The target was the RNA polymerase sigma-70 region 2 domain-containing protein of Puia dinghuensis.

Target sequence: MKNQAPKPKTQQAMKEMDPYAEEQELLLALEKREVKAFLRLFKDYNDDLMIFAYSQLNNQKKAEETVQELFEELWSAGRFKEIKPPIYKFLVGELSRICESKISQ

Starting nanobody, numbered sequentially rather than by an antibody scheme: EVQLQASGGGLVQAGGSLRLSCAASRSISNARLLGWYRQAPGKQRELVASIFLNGLKYYPDSVKGRFAISRDNAENTVYLQMNSLKPEDTAVYYCNTMDSVTDEFWGQGTQVTVSS

The predicted pose of the binder on its target:
Amino acid sequence: MKNQAPKPKTQQAMKEMDPYAEEQELLLALEKREVKAFLRLFKDYNDDLMIFAYSQLNNQKKAEETVQELFEELWSAGRFKEIKPPIYKFLVGELSRICESKISQ
Amino acid sequence: EVQLQASGGGLVQAGGSLRLSCAASRSISNARLLGWYRQAPGKQRELVASIFLNGLKYYPDSVKGRFAISRDNAENTVYLQMNSLKPEDTAVYYCNTMDSVTDEFWGQGTQVTVSS
């Protein structure tokens, strides 16, 4: 069994150790264009988004490019205010839109 | 290593229904993505339903509203309920589990044939 990071001891200590532990905290930081929040979004979701893109495109290079395109659109277009929790559902929905456009071409 | 067995295919009239089952040899409760795919002769395999570990489901527009994926972790089984079937749904259907892009397992396919 793989080890996990130690759990925070209190709610206040948790926020100080990980300011993005809650989705709402992460979304607020993304709306402010905090680079650390964007890197955390990538860290938390990239692996599952890669699996999903690959499941549709059956091509690892295209999956990588498509997931990269998603993150670039979110950052450059400032679309973080559009995200409604759960973040996972929003990201999968947007990724599926991009994947479908590539299958149609 | 996970072994998968898909079953429940057959011949059905257009407008009919079928329920596919995919039994896994061990627990699927932690599988990151479970999916159903289909492949018609001369065509590429395509995803028709996914269910994520957190319960989120995905369907392409071609089957949305007609197909429903579900999982039964106690029975280590994933299902595909197919309703309002059309001749273009004719294909070999496969189930799949993924933990990463390099860590995927496929079941043997089951033939679904929809007559007009």
């Amino acid at each position: 069994m793989k080890n996990q990071a130690p759990k925070p001891k209190t709610q206040q200590a948790m926020k100080e150790m990980d300011p993005y532990a809650e989705e709402q905290e992460l979304l607020l930081a993304l709306e402010k264009r905090e680079v650390k929040a964007f890197l955390r979004l990538f860290k938390d979701y990239n692996d599952d988004l890669m699996i999903f893109a690959y499941s549709q495109l059956n091509n690892q290079k295209k999956a990588e490019e498509t997931v990269q395109e998603l993150f670039e659109e979110l950052w450059s277009a400032g679309r973080f205010k559009e995200i409604k929790p759960p973040i996972y559902k929003f990201l999968v929905g947007e990724l599926s839109r991009i994947c479908e456009s590539k299958i149609s071409q | 290593e996970v072994q998968l067995q898909a079953s429940g295919g057959g011949l059905v009239q257009a407008g009919g229904s079928l329920r596919l089952s995919c039994a896994a040899s061990r627990s699927i409760s932690n599988a990151r993505l479970l999916g159903w795919y289909r492949q018609a002769p001369g065509k590429q395999r395509e995803l028709v339903a996914s269910i994520f570990l957190n319960g989120l489901k995905y369907y392409p527009d071609s089957v949305k509203g007609r197909f429903a994926i579900s999982r039964d972790n106690a029975e280590n089984t994933v299902y595909l309920q197919m309703n309002s079937l059309k001749p273009e749904d004719t294909a070999v259907y496969y189930c799949n589990t993924m933990d990463s892009v390099t860590d995927e397992f496929w079941g043997q396919g089951t033939q679904v044939t929809v007559s007009s």

All structures and binding effects were computed, not measured, and may be mistaken.

Following Ser50→Arg in CDR2, the binder was predicted to bind less tightly than the starting design. The serine had only grazed target Phe52, and with arginine no reliable binding pose emerged. A long, positively charged side chain was probably hard to accommodate so near the target surface. The starting design remained the current lead.

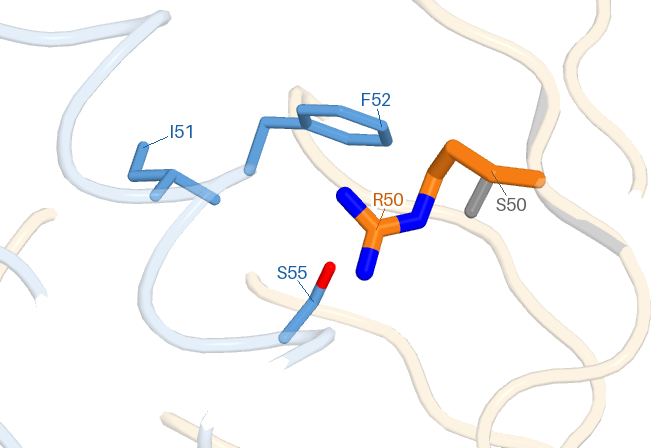
Ser50→Arg laid onto the earlier pose, with the old side chain in gray, the new one in orange, and target Ile51, Phe52 and Ser55 in blue. These views use one predicted model apiece and draw its polar contacts as dashes; the discussion ignores those that don't recur across predictions.

Arg32→Leu in CDR1 amounted to a downgrade in predicted binding. The arginine had formed a salt bridge with target Asp48 and rested against target Ile51. The variant could not be placed with confidence, plausibly because leucine offered a hydrophobic surface but no charge to pair with the aspartate.

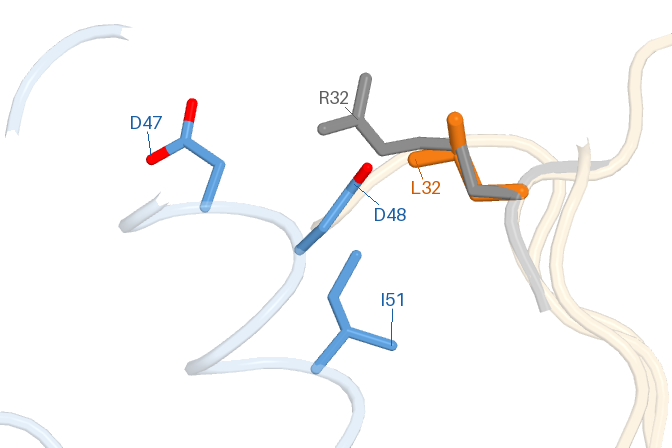
Arg32→Leu laid onto the earlier pose, beside target Asp47, Asp48 and Ile51.

When Leu33→His was made in CDR1, computed binding went down. The leucine had lain against target Ile51 and Phe52, whereas the variant had no well-defined pose. A polar imidazole ring was presumably a poor partner for these two nonpolar side chains.

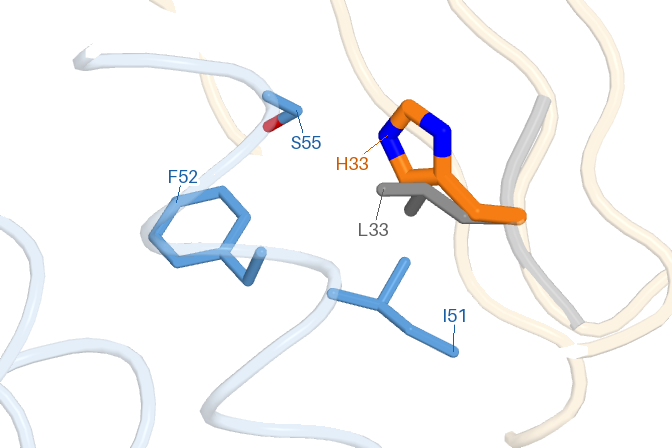
Leu33→His laid onto the earlier pose, beside target Ile51, Phe52 and Ser55.

With Met98→Glu in CDR3, the modelled binder held the target about as firmly as the current lead. The methionine had packed against target Ile51 and Tyr54, but the variant adopted a different pose, in which the glutamate lay against target Lys89 and formed a salt bridge with it. The tie therefore did not show that a charge was tolerated in the methionine's original setting. The substitution was not kept.

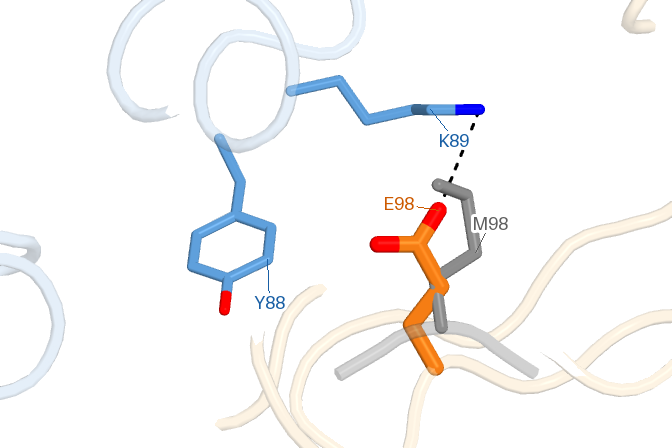
Met98→Glu beside target Tyr88 and Lys89, with the earlier binder laid onto the new pose.

The variant combining Arg32→Leu, Phe52→Met and Tyr58→Gln showed poorer predicted binding. In CDR2, binder Phe52 had nestled among target Phe52, Tyr88 and Val92, while binder Tyr58 had contacted target Phe52 and Ser96 and hydrogen-bonded to target Glu100. No dependable pose was found once both rings and the arginine were gone. Since Arg32→Leu had been unfavorable alone, the cost of the other two substitutions could not be judged.

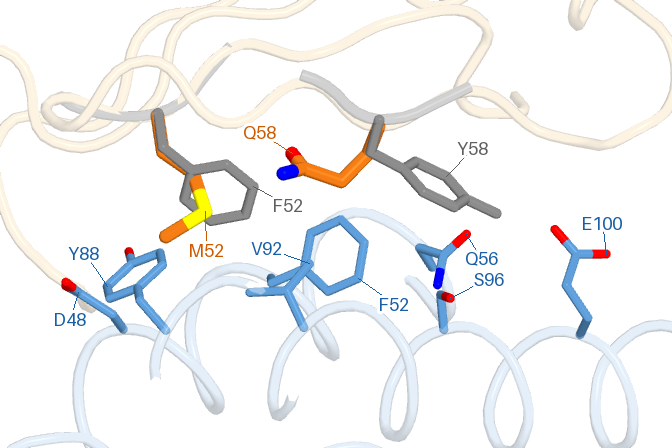
Tyr58→Gln and Phe52→Met laid onto the earlier pose, near target Phe52, Tyr88, Val92 and Glu100.

Following Ser50→Leu, Met98→Tyr and Ser100→Val together, the binder was expected to bind less tightly. Binder Ser50 and Ser100 had made only marginal contact with target Phe52 and Ile51, respectively, while Met98 had been packed into the interface. All three replacements added bulk, so crowding may explain why the pose became uncertain, but no single one could be blamed.

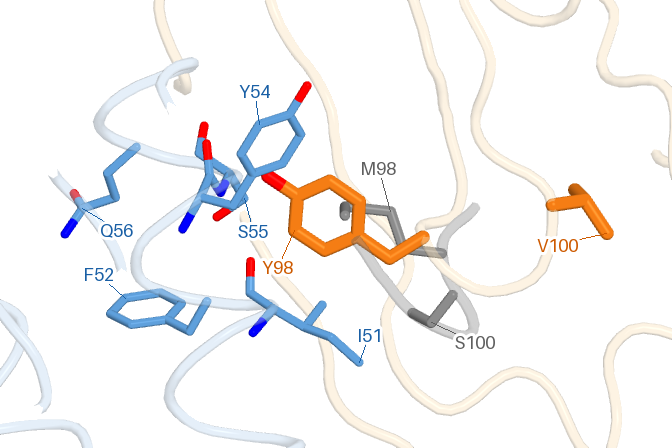
Met98→Tyr and Ser100→Val laid onto the earlier pose, near target Ile51, Tyr54 and Ser55.

The CDR2 combination of Phe52→Tyr, Leu56→Ile and Tyr58→Leu was a downgrade to computed binding. Binder Leu56 had rested on target Tyr88, Lys89 and Val92, adjoining the surface covered by the two aromatic residues. The variant added a hydroxyl at 52, moved a branch point at 56 and removed both ring and hydrogen-bonding group at 58. It gave no convincing pose, and the three effects could not be separated.

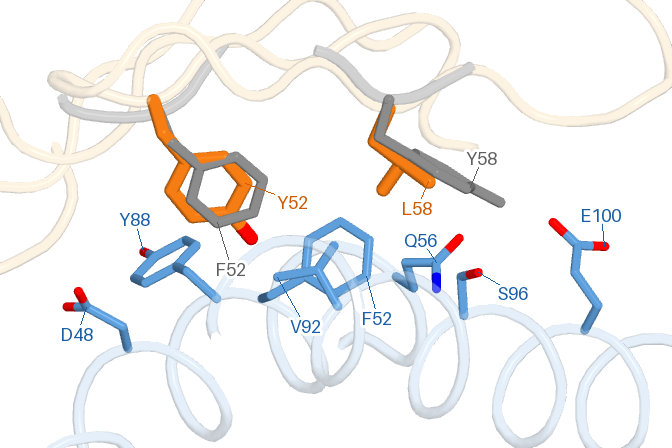
Phe52→Tyr and Tyr58→Leu laid onto the earlier pose, near target Phe52, Tyr88, Val92 and Glu100.

When Phe52→Val was made alone in the binder, predicted binding fell. The phenyl ring had reached target Phe52, Tyr88 and Val92 at once, and without it the binder's placement was unresolved. Valine, although hydrophobic, was probably too short to span this patch.

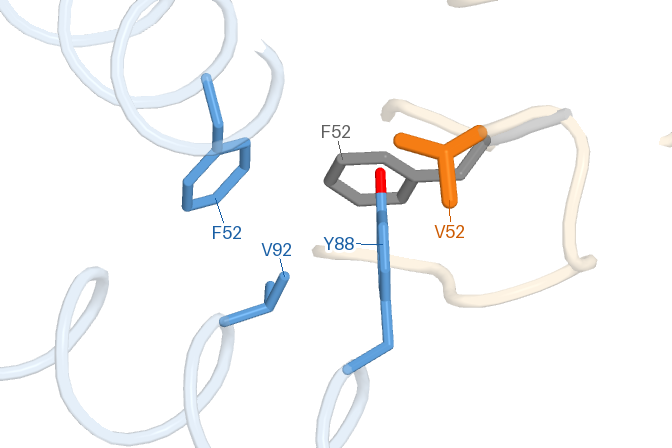
Binder Phe52→Val laid onto the earlier pose, beside target Phe52, Tyr88 and Val92.

With Tyr58→Lys, the binder was predicted to hold the target less firmly. Lysine could in principle have replaced the hydrogen bond to target Glu100 with a salt bridge, but no trustworthy pose supported this. A complementary charge apparently did not make up for the flat ring that had lain on target Phe52 and Ser96. The starting design was still the current lead.

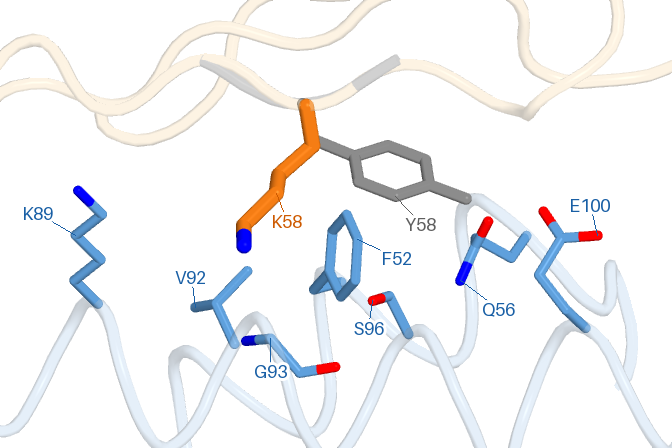
Tyr58→Lys laid onto the earlier pose, near target Phe52, Ser96 and Glu100.

The Glu104→Gln variant, altered in CDR3, showed far better predicted binding and became the current lead. Both side chains merely brushed target Tyr54, so direct contacts did not explain the gain, though removing a negative charge at the rim of the interface may have helped. Elsewhere, binder Met98 gained packing against target Ser55, while binder Arg32 and Leu33 lost theirs against target Ile51 and Phe52, respectively. Binder Asp61 also came close to the like-charged target Glu100.

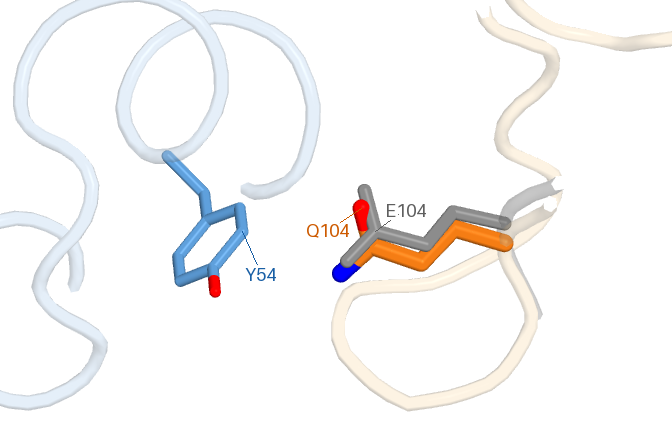
Glu104→Gln beside target Tyr54.

Following Tyr58→Ile, the binder was predicted to bind far less tightly. In the current lead, the tyrosine packed against target Phe52, Gln56 and Ser96 and hydrogen-bonded to target Gln56 and Glu100. Isoleucine touched target Phe52 and Val92 but could form neither bond. Binder Arg32 and Leu33 recovered their earlier packing and binder Leu47 reached target Phe52, yet these nonpolar contacts seemed not to compensate for the missing ring and hydroxyl.

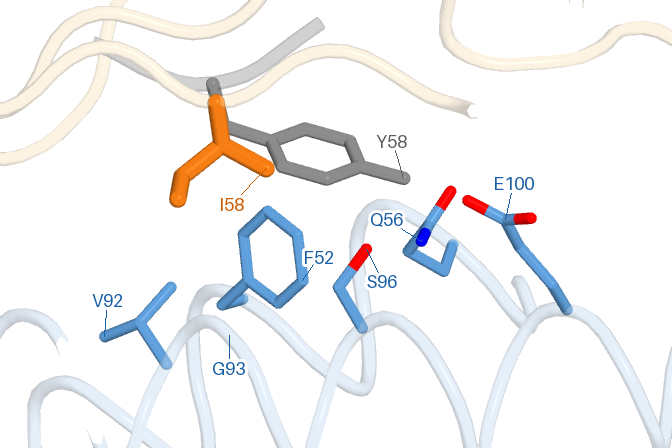
Tyr58→Ile among target Phe52, Gln56, Val92, Ser96 and Glu100.

Ser50→Asp was an upgrade to modelled binding and joined Gln104 in the current lead. Where the serine had scarcely reached target Phe52, the aspartate formed a hydrogen bond with target Ser55, against which binder framework residue Leu47 now packed as well. Taken with the arginine result, this suggested that the position suited a short hydrogen-bond acceptor better than a bulky side chain.

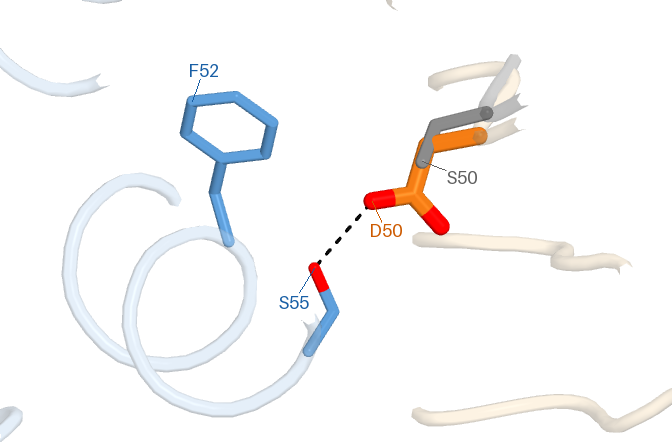
Ser50→Asp beside target Phe52 and Ser55.

When Met98→Val was introduced into this lead, computed binding dropped steeply. The methionine had stretched across target Ile51, Tyr54 and Ser55, whereas the variant lacked a credible pose. Valine preserved the nonpolar character, so the likelier problem was its short, branched shape.

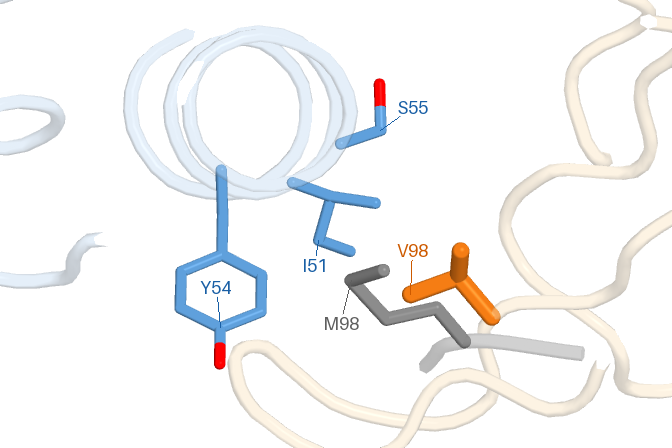
Met98→Val beside target Ile51, Tyr54 and Ser55.

With Met98→Arg, the binder was expected to hold the target far less firmly. Arginine had the length and flexibility that valine lacked, but it too left the pose undetermined. Its charged tip was probably unwelcome on the uncharged surface that methionine had covered, a reading consistent with the shift to another pose seen with glutamate.

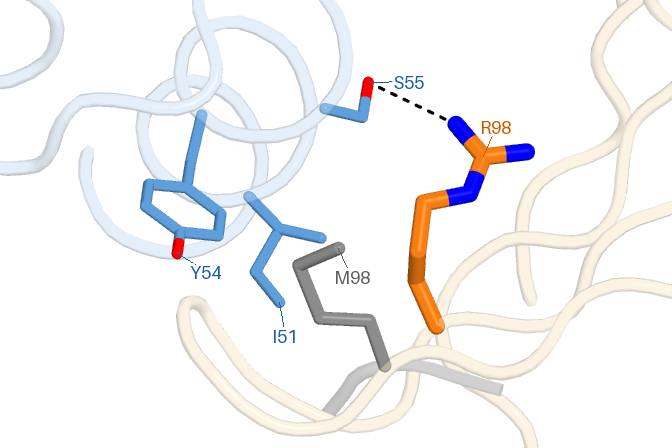
Met98→Arg beside target Ile51, Tyr54 and Ser55.

The variant carrying Arg32→Lys, Tyr58→Asn and Gln104→Asp showed much poorer predicted binding. It shortened the salt-bridge partner of target Asp48, removed the tyrosine that bonded to target Gln56 and Glu100, and returned a negative charge to binder position 104. Earlier variants made the latter two changes suspect, but with no reliable pose and none of the three tested alone, the loss could not be apportioned.

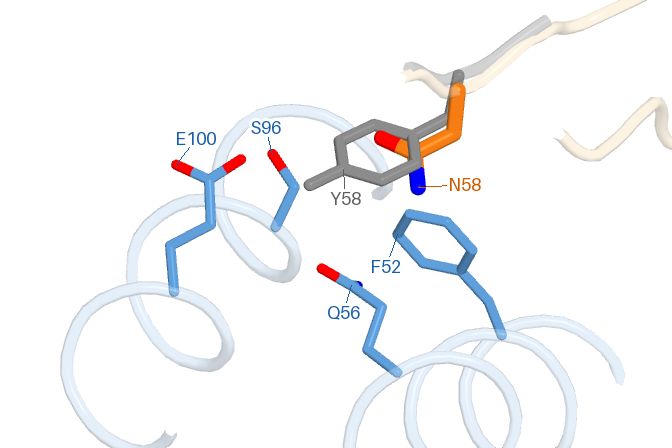
Tyr58→Asn laid onto the earlier pose, near target Phe52, Gln56, Ser96 and Glu100.

Following Phe52→Val, Tyr58→His and Ser100→Asp, the binder was computed to bind far less tightly. Valine at 52 had already been unfavorable in the starting design. Histidine kept a ring at 58 but lacked tyrosine's reach, and aspartate put a charge where serine had skimmed the nonpolar target Ile51. The complex could not be modelled confidently, and any of the three might have contributed.

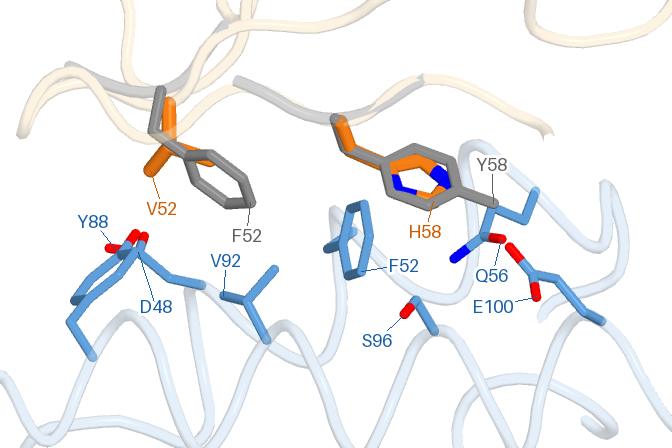
Tyr58→His and Phe52→Val laid onto the earlier pose, near target Phe52, Gln56, Tyr88 and Glu100.

Val101→Ile in CDR3 was roughly neutral for predicted binding, and the current lead was retained. Both residues packed against target Met50, Tyr54 and Gln60. The site appeared to have room for the extra carbon but offered it no new partner.

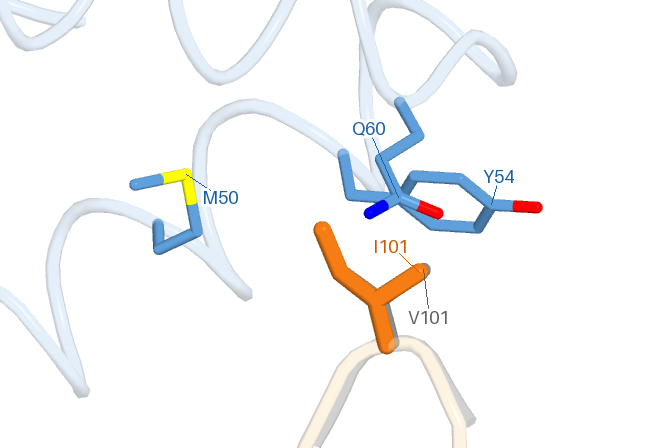
Val101→Ile beside target Met50, Tyr54 and Gln60.

When Ala31→Thr, Asp99→Asn and Val101→Ile were made together, predicted binding went up, and all three were kept. Binder position 31, in CDR1, made no steady target contact before or after, and position 99, in CDR3, still only grazed target Ile51. Ile101 kept the valine's partners, while binder Arg32 regained its packing against target Ile51. Because Val101→Ile alone had been neutral, the gain probably involved one or both of the other substitutions, perhaps through loop shape or the removal of another negative charge, but neither was isolated.

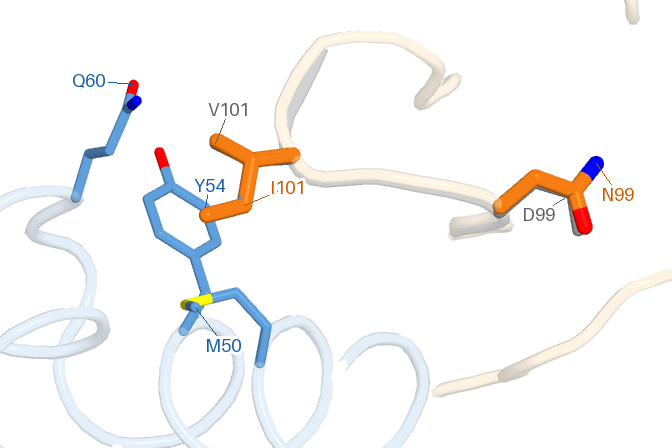
Val101→Ile and Asp99→Asn, shown with target Met50, Tyr54 and Gln60.

This last variant was the best design overall, carrying Ala31→Thr, Ser50→Asp, Asp99→Asn, Val101→Ile and Glu104→Gln. It was predicted to bind far better than the starting design, and its interface was modelled with confidence.

Final sequence: EVQLQASGGGLVQAGGSLRLSCAASRSISNTRLLGWYRQAPGKQRELVADIFLNGLKYYPDSVKGRFAISRDNAENTVYLQMNSLKPEDTAVYYCNTMNSITDQFWGQGTQVTVSS

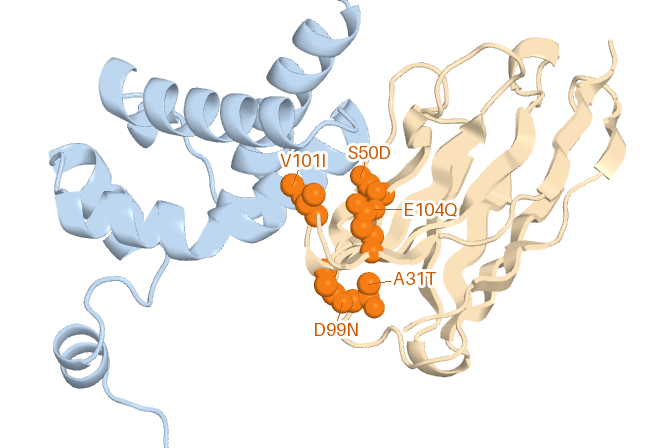
The whole final complex, with the target in pale blue, the binder in pale orange and the side chains that differ from the start as orange spheres.

Overall, the predictions favored a binder that covered the target's helices with well-fitted hydrophobic side chains and a few specific polar contacts. In CDR2, this meant phenylalanine at 52 against target Phe52, Tyr88 and Val92, tyrosine at 58 bonding to target Gln56 and Glu100, and aspartate at 50 bonding to target Ser55. In CDR1, it meant arginine at 32 paired with target Asp48 and leucine at 33 against target Ile51. In CDR3, it meant a long, uncharged methionine at 98 across target Ile51, Tyr54 and Ser55, with either valine or isoleucine at 101. Binder Tyr37, Leu47, Asn54 and Leu56 completed the interface but were never varied alone.

At the rim, the predictions strongly favored glutamine over glutamate at binder position 104, whereas the similar change at 99 was supported only in combination. They argued against giving up the aromatic residues at 52 and 58, removing the charge at 32, placing histidine at 33 or arginine at 50, and putting a short branched or positively charged side chain at 98.